Student: The target is a sulfurtransferase TusA family protein from a Gammaproteobacteria bacterium: MNPDKNTLDTIGLLCPIPLIRAQDFVRELAPGTKFLLLASDPGVYYDIPAWCRMHGHELVSVEETQSECVIQMWIQTANKA

The starting antibody Fv, numbered sequentially along each chain, is: VH: EVQLQESGAELVRPGTSVKMSCKAAGYTKNISFDGWVKQRPGHGLEWIGDIISKRSYTNYNEKFKGKATLTADTSSSTAYMQLSSLTSEDSALYYCARQDLTLGFTLTYWGQGTLVTVSA VL: DIVMTQSPASLSASVGETVTITCRASENIDKFLTWYQQKQGKSPQLLVYNANNLFEGVPSRFSGSGSGTQFSLKINSLQPEDFGSYYCQHFEYYLSTFGTGTKLEIK

All structures and effects here come from computational prediction, not measurement.

Is the mutant with heavy I52F and Y57Q plus light F91P and Y93F expected to keep, gain or lose binding?

Tutor: Likely to keep it. Heavy F52 loses target Y46, but light F93 picks up Y45 and Y46. Light P91 still hydrogen-bonds to target R53, since that bond uses the backbone.

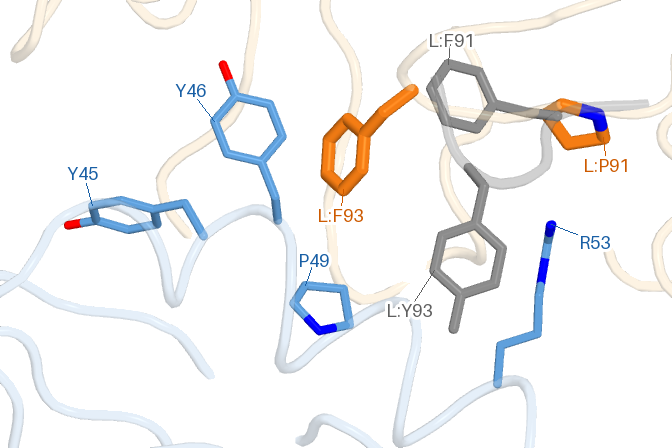
Light Y93F and F91P near target Y45, Y46 and R53, with old side chains overlaid in gray, new ones orange and target residues blue. Here and below, any dashes link polar atoms that lie close in one sampled model; the discussion ignores those that don't recur across predictions.

Student: Do heavy Y57L and G104W with light F32Q raise, lower or preserve predicted binding?

Tutor: They preserve it. Heavy L57 keeps target P42 but loses Y46, while heavy W104 reaches target C52 and R53, perhaps compensating.

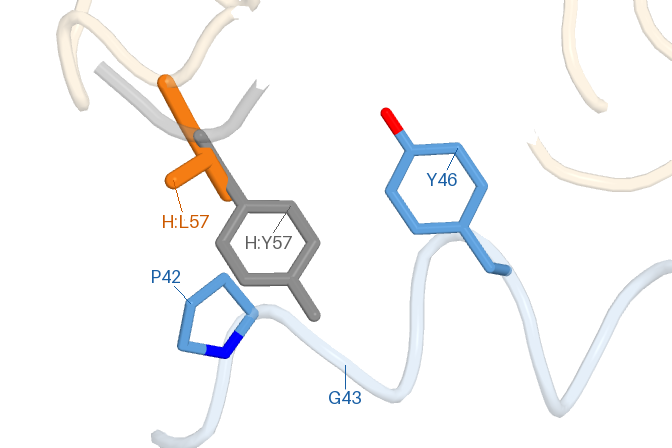
Heavy Y57L near target P42, G43 and Y46.

Student: Is the predicted effect of heavy D50Y and R55V on affinity positive, negative or null?

Tutor: Strongly negative, with no reliable placement of the binder. Heavy D50 hydrogen-bonded to target Y46, and heavy R55 bonded to the target's S40 and C69 backbones and paired with E64. Valine can make none of those side-chain bonds, though either mutation could be responsible.

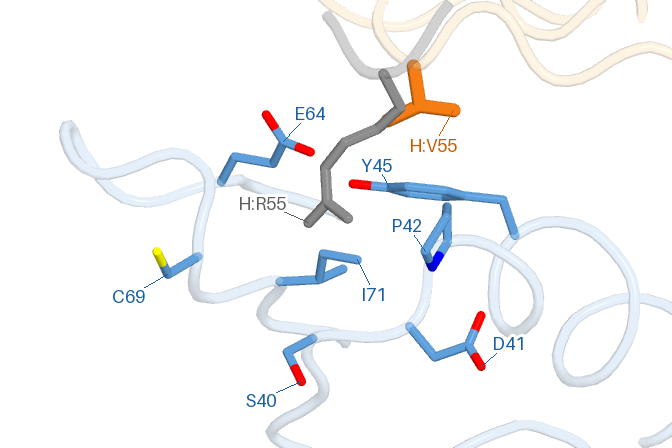
Heavy R55V near target S40, P42, E64 and C69.

Student: Will heavy G104Y with light F32W and Y94M let the binder engage more strongly?

Tutor: No, about as strongly, by prediction. Both new rings lie against target R53, and light M94 still meets target Y46. Extra bulk brings no evident benefit.

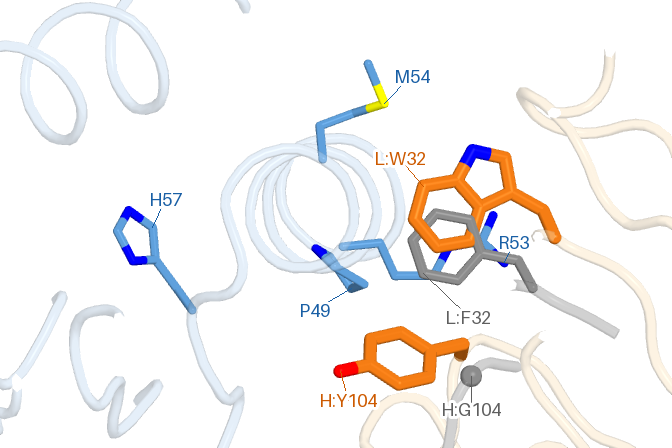
Light F32W and heavy G104Y near target R53 and M54.

Student: True or false: the mutant with heavy N59H and L101N binds about as well as the parent sequence.

Tutor: False; it is predicted to bind far worse, with no dependable pose. Heavy N59 touched target Y46, and heavy L101 covered target Y45, P49 and V62. A polar amide probably suits that greasy patch poorly.

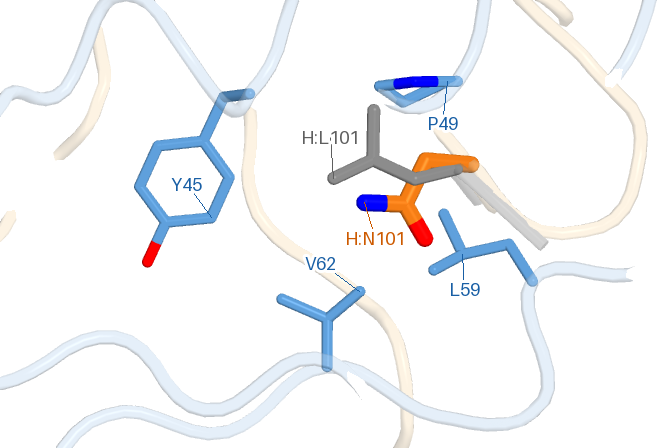
Heavy L101N near target Y45, P49 and V62.

Student: Are heavy K54R and T102L with light F32S and Y94R likely to hurt the interaction?

Tutor: No, it probably stays the same. Heavy R54 extends to target Q66 and light R94 forms a salt bridge with target D47, but light S32 only grazes target R53.

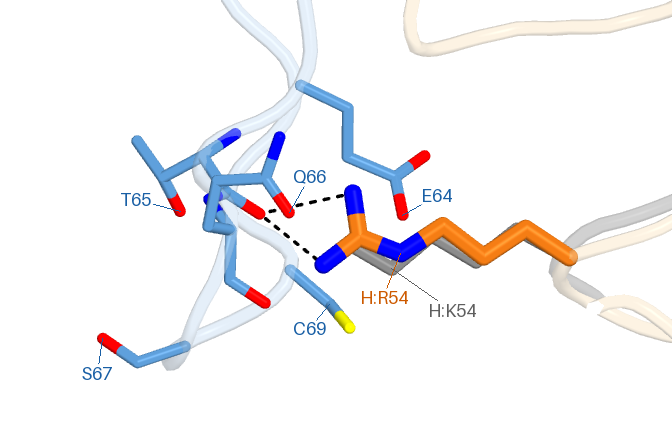
Heavy K54R near target E64, T65 and Q66.

Student: Should heavy K54R with R55H keep, gain or lose binding?

Tutor: It is likely to gain, and becomes the parent sequence. Heavy R54 retains the salt bridge to target E64 and adds a bond to the Q66 backbone. Heavy H55 gives up arginine's backbone bonds but rests against target P42 and hydrogen-bonds to E64. K54R also appeared in a neutral mutant, so the pairing may matter.

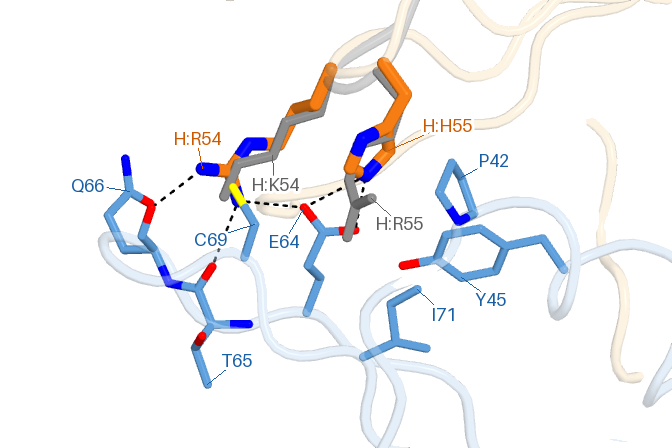
Heavy R55H and K54R near target P42, E64 and Q66.

Student: Do heavy I31V, D50G and N59T with light F91M raise, lower or preserve predicted binding?

Tutor: They preserve it. Heavy V31 still meets target Y45 and E64. Heavy G50 loses the hydrogen bond to target Y46, so that bond seems dispensable here.

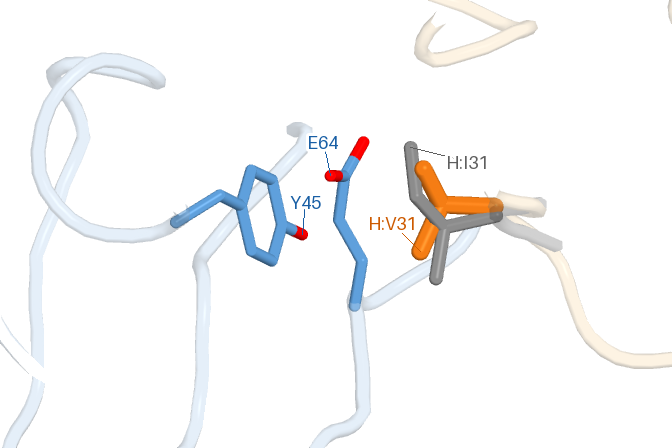
Heavy I31V near target Y45 and E64.

Student: What is the predicted effect of heavy R54G, T102L and F105L with light F32S?

Tutor: Negative. Heavy G54 abandons target E64, T65 and Q66, and heavy L105 loses the ring's contact with target P49 and R53. Either loss could explain it.

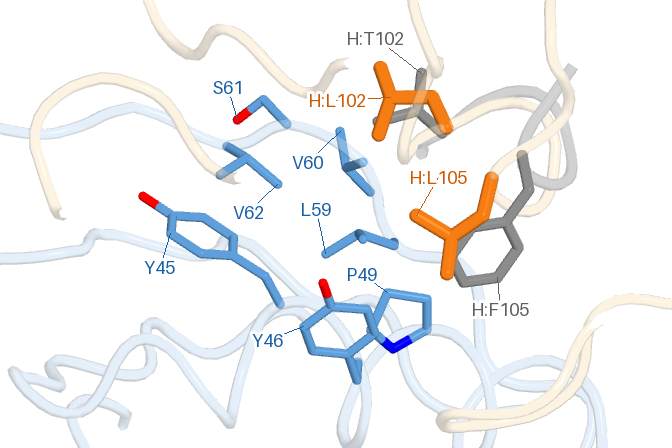
Heavy T102L and F105L near target Y45, P49 and L59.

Student: Will heavy I31Y, F33I and L101I make the binder engage more strongly?

Tutor: Yes, by prediction, and this becomes the parent sequence. Heavy Y31 spreads beyond target Y45 and E64 to V62 and E63, heavy I33 keeps target Y45, and heavy I101 adds target L59 and V62. Fuller coverage of this largely hydrophobic patch plausibly helps, though no mutation is isolated.

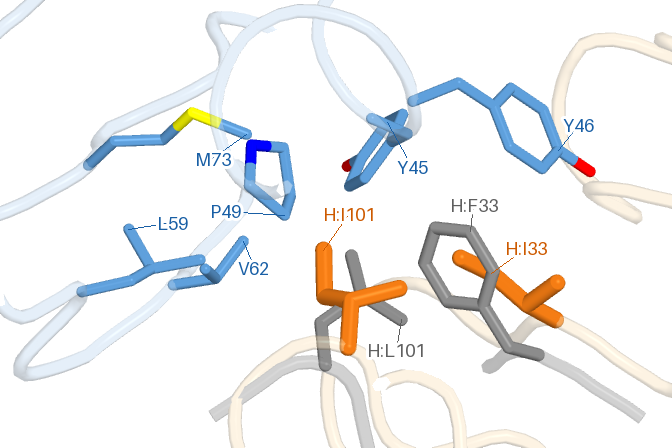
Heavy L101I and F33I near target Y45, P49, L59 and V62.

Student: True or false: heavy T102V and G104W with light F32D and F91E leave binding about equal.

Tutor: False; predicted binding is far worse. Light D32 gains a salt bridge to target R53, but light E91 loses its backbone bond there and heavy F105 loses R53 too. Two neighboring acids may cost more than the bridge repays.

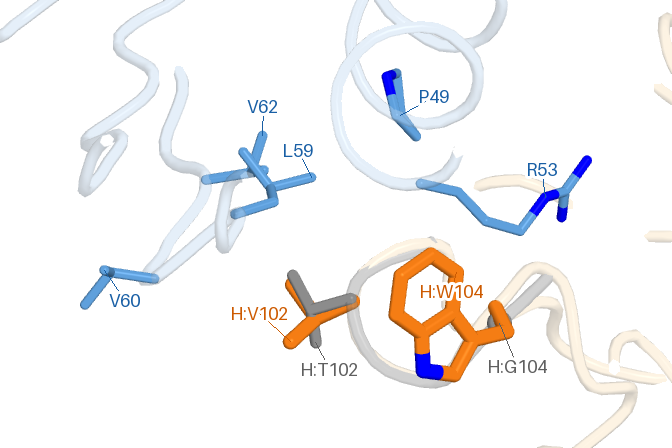
Heavy T102V and G104W near target R53 and L59.

Student: Are heavy Y31D and I52L with light F32W and F91Y likely to hurt?

Tutor: Yes, they likely do. Heavy D31 hydrogen-bonds to target Y45 but loses V62 and E63, and its charge may sit badly beside E64. Heavy L52 also loses target P42 and Y46.

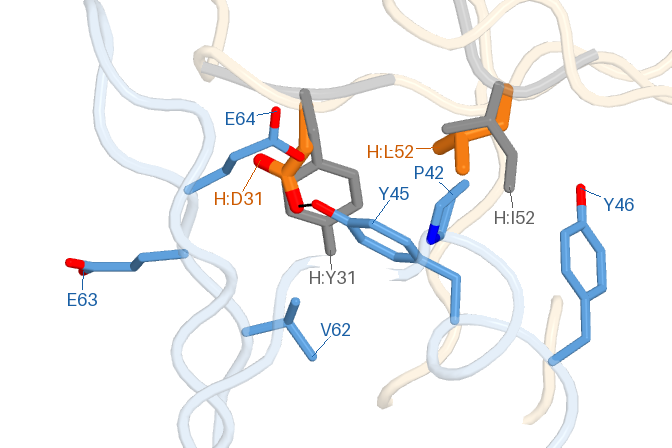
Heavy Y31D and I52L near target Y45, Y46 and E64.

Student: Should heavy D50T and G104Q with light F32Y keep, gain or lose binding?

Tutor: They are likely to lose a great deal. Heavy T50 no longer bonds to target Y46 and the binder shifts position. Glycine was tolerated there earlier, so the missing bond alone seems an insufficient explanation.

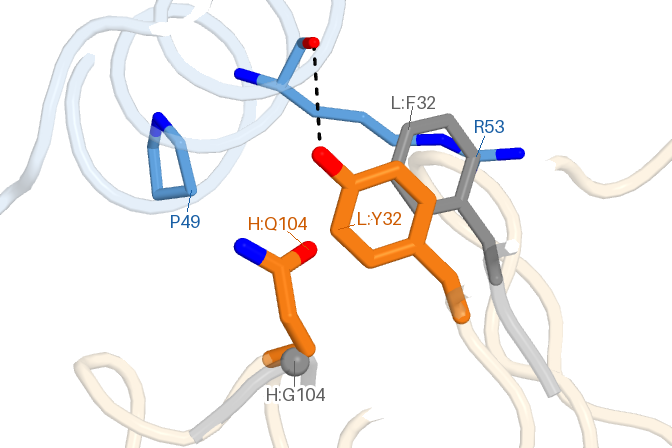
Light F32Y and heavy G104Q near target P49 and R53.

Student: Do heavy Y31I and light F32S raise, lower or preserve predicted binding?

Tutor: They lower it sharply. Yet heavy I31 touches the same target residues as tyrosine, and light S32 hydrogen-bonds to target R53. The contacts don't explain this drop.

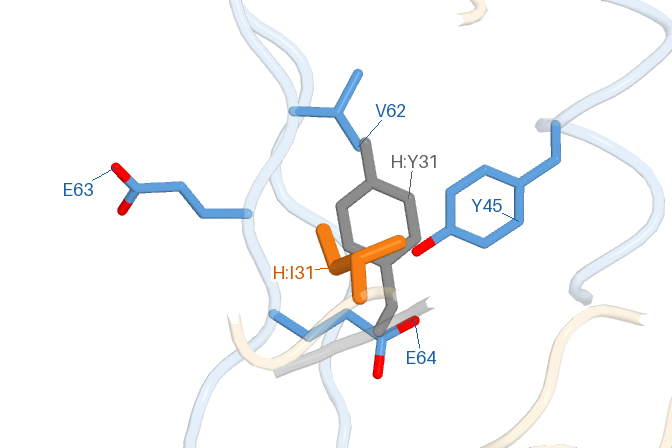
Heavy Y31I near target Y45, V62, E63 and E64.

Student: Is the predicted effect of heavy Y31R, D50G and F105I positive, negative or null?

Tutor: Strongly negative, and no trustworthy pose emerges. The rings that covered target Y45 and P49 disappear along with the bond to Y46, which may be too much at once.

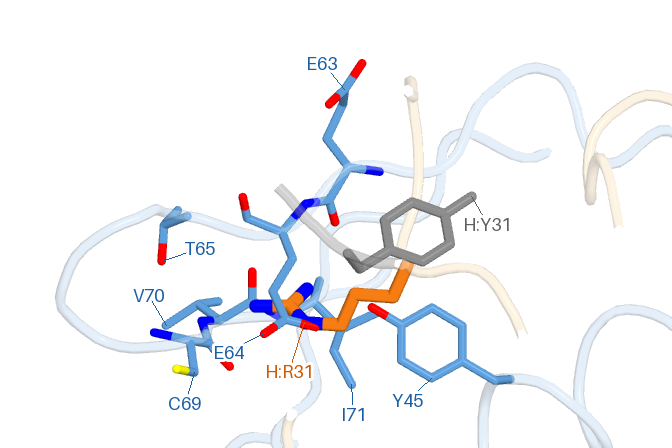
Heavy Y31R, overlaid on the parent sequence's pose, near target Y45, E63 and E64.

Student: Will heavy N30T and T102L with light D30S and K31N strengthen engagement?

Tutor: Yes, by prediction, so this becomes the parent sequence. Heavy T30 keeps the bond to target E64's backbone and adds contact with Q66, while heavy L102 spans target L59 and S61. Neither light position makes steady contact. T102L appeared earlier in neutral and poorer mutants, so credit is uncertain.

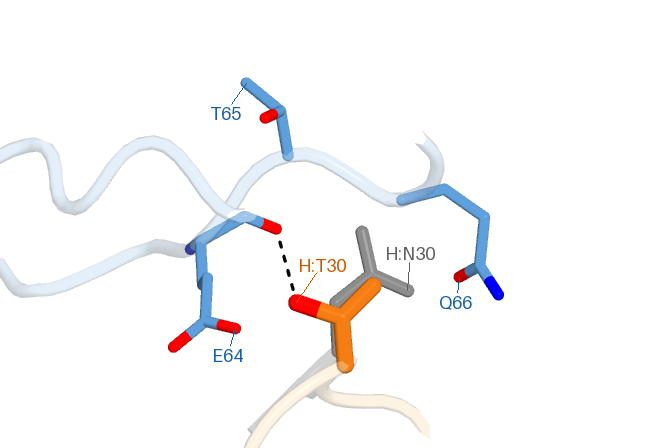
Heavy N30T near target E64, T65 and Q66.

Student: True or false: heavy Y31M with L102N binds about as well as the parent sequence.

Tutor: False; it is predicted to bind far worse. Heavy M31 loses target V62 and E63, and heavy N102 trades target L59 and S61 for a bond to the V62 backbone. That bond apparently cannot replace the lost packing.

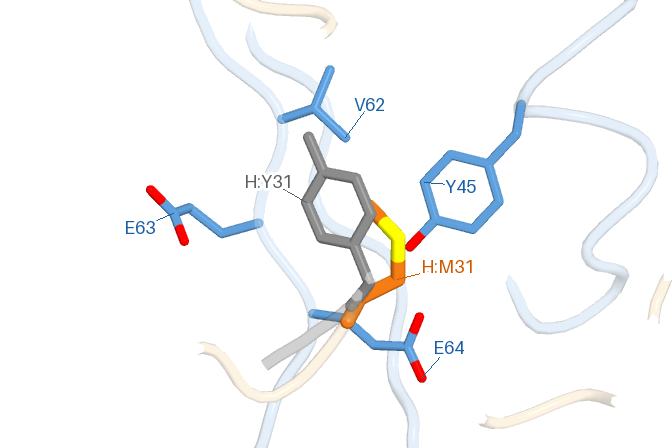
Heavy Y31M near target Y45, V62, E63 and E64.

Student: Are heavy D50E and N59T with light Y93H likely to hurt?

Tutor: Yes, they likely do. Heavy E50 keeps the bond to target Y46, but light H93 leaves target A50 for Y46 and D47. Light F91 loses its bond to target R53, suggesting a less favorable seating.

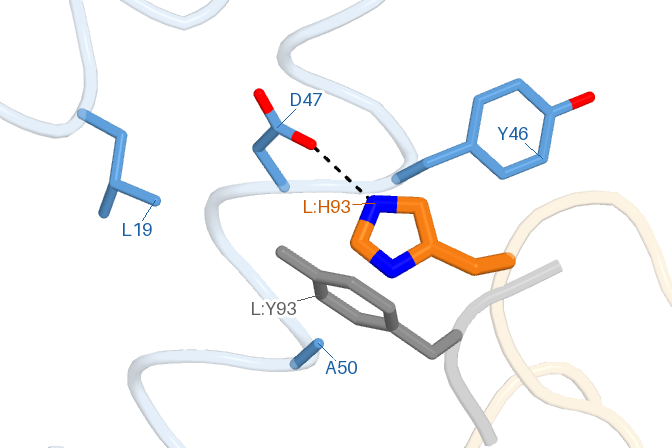
Light Y93H near target Y46, D47 and A50.

Student: Which design is best overall?

Tutor: The one carrying heavy N30T, I31Y, F33I, K54R, R55H, L101I and T102L with light D30S and K31N. It has a confidently modelled interface and is predicted to bind far better than the start: VH: EVQLQESGAELVRPGTSVKMSCKAAGYTKTYSIDGWVKQRPGHGLEWIGDIISRHSYTNYNEKFKGKATLTADTSSSTAYMQLSSLTSEDSALYYCARQDILLGFTLTYWGQGTLVTVSA VL: DIVMTQSPASLSASVGETVTITCRASENISNFLTWYQQKQGKSPQLLVYNANNLFEGVPSRFSGSGSGTQFSLKINSLQPEDFGSYYCQHFEYYLSTFGTGTKLEIK

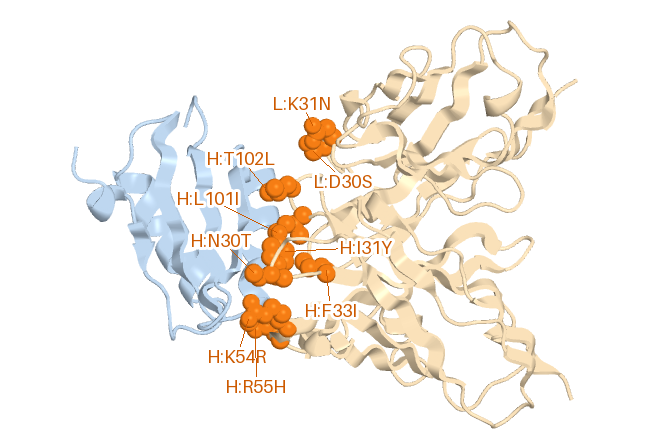
The final complex, with target pale blue, binder pale orange and mutated side chains as orange spheres.

Student: What does this target want from a binder?

Tutor: The predictions favor hydrophobic cover over target Y45, P49, L59 and V62, from tyrosine at heavy 31, aliphatic side chains at heavy 33, 52, 101 and 102, and phenylalanine at heavy 105. Around target E64 and Q66, they favor heavy R54 and H55 for charge pairing and hydrogen bonds, with heavy T30 bonding to the backbone. Target Y46 suits heavy D50 and surrounding rings such as heavy Y57 and light Y94, while target R53 suits light F32 and the backbone of light 91.

They disfavor mutants that replace heavy Y31 or F105, strip heavy R54, put asparagine at heavy 101 or 102, or crowd acids around target R53. Since these mutations came in groups, each preference remains an inference.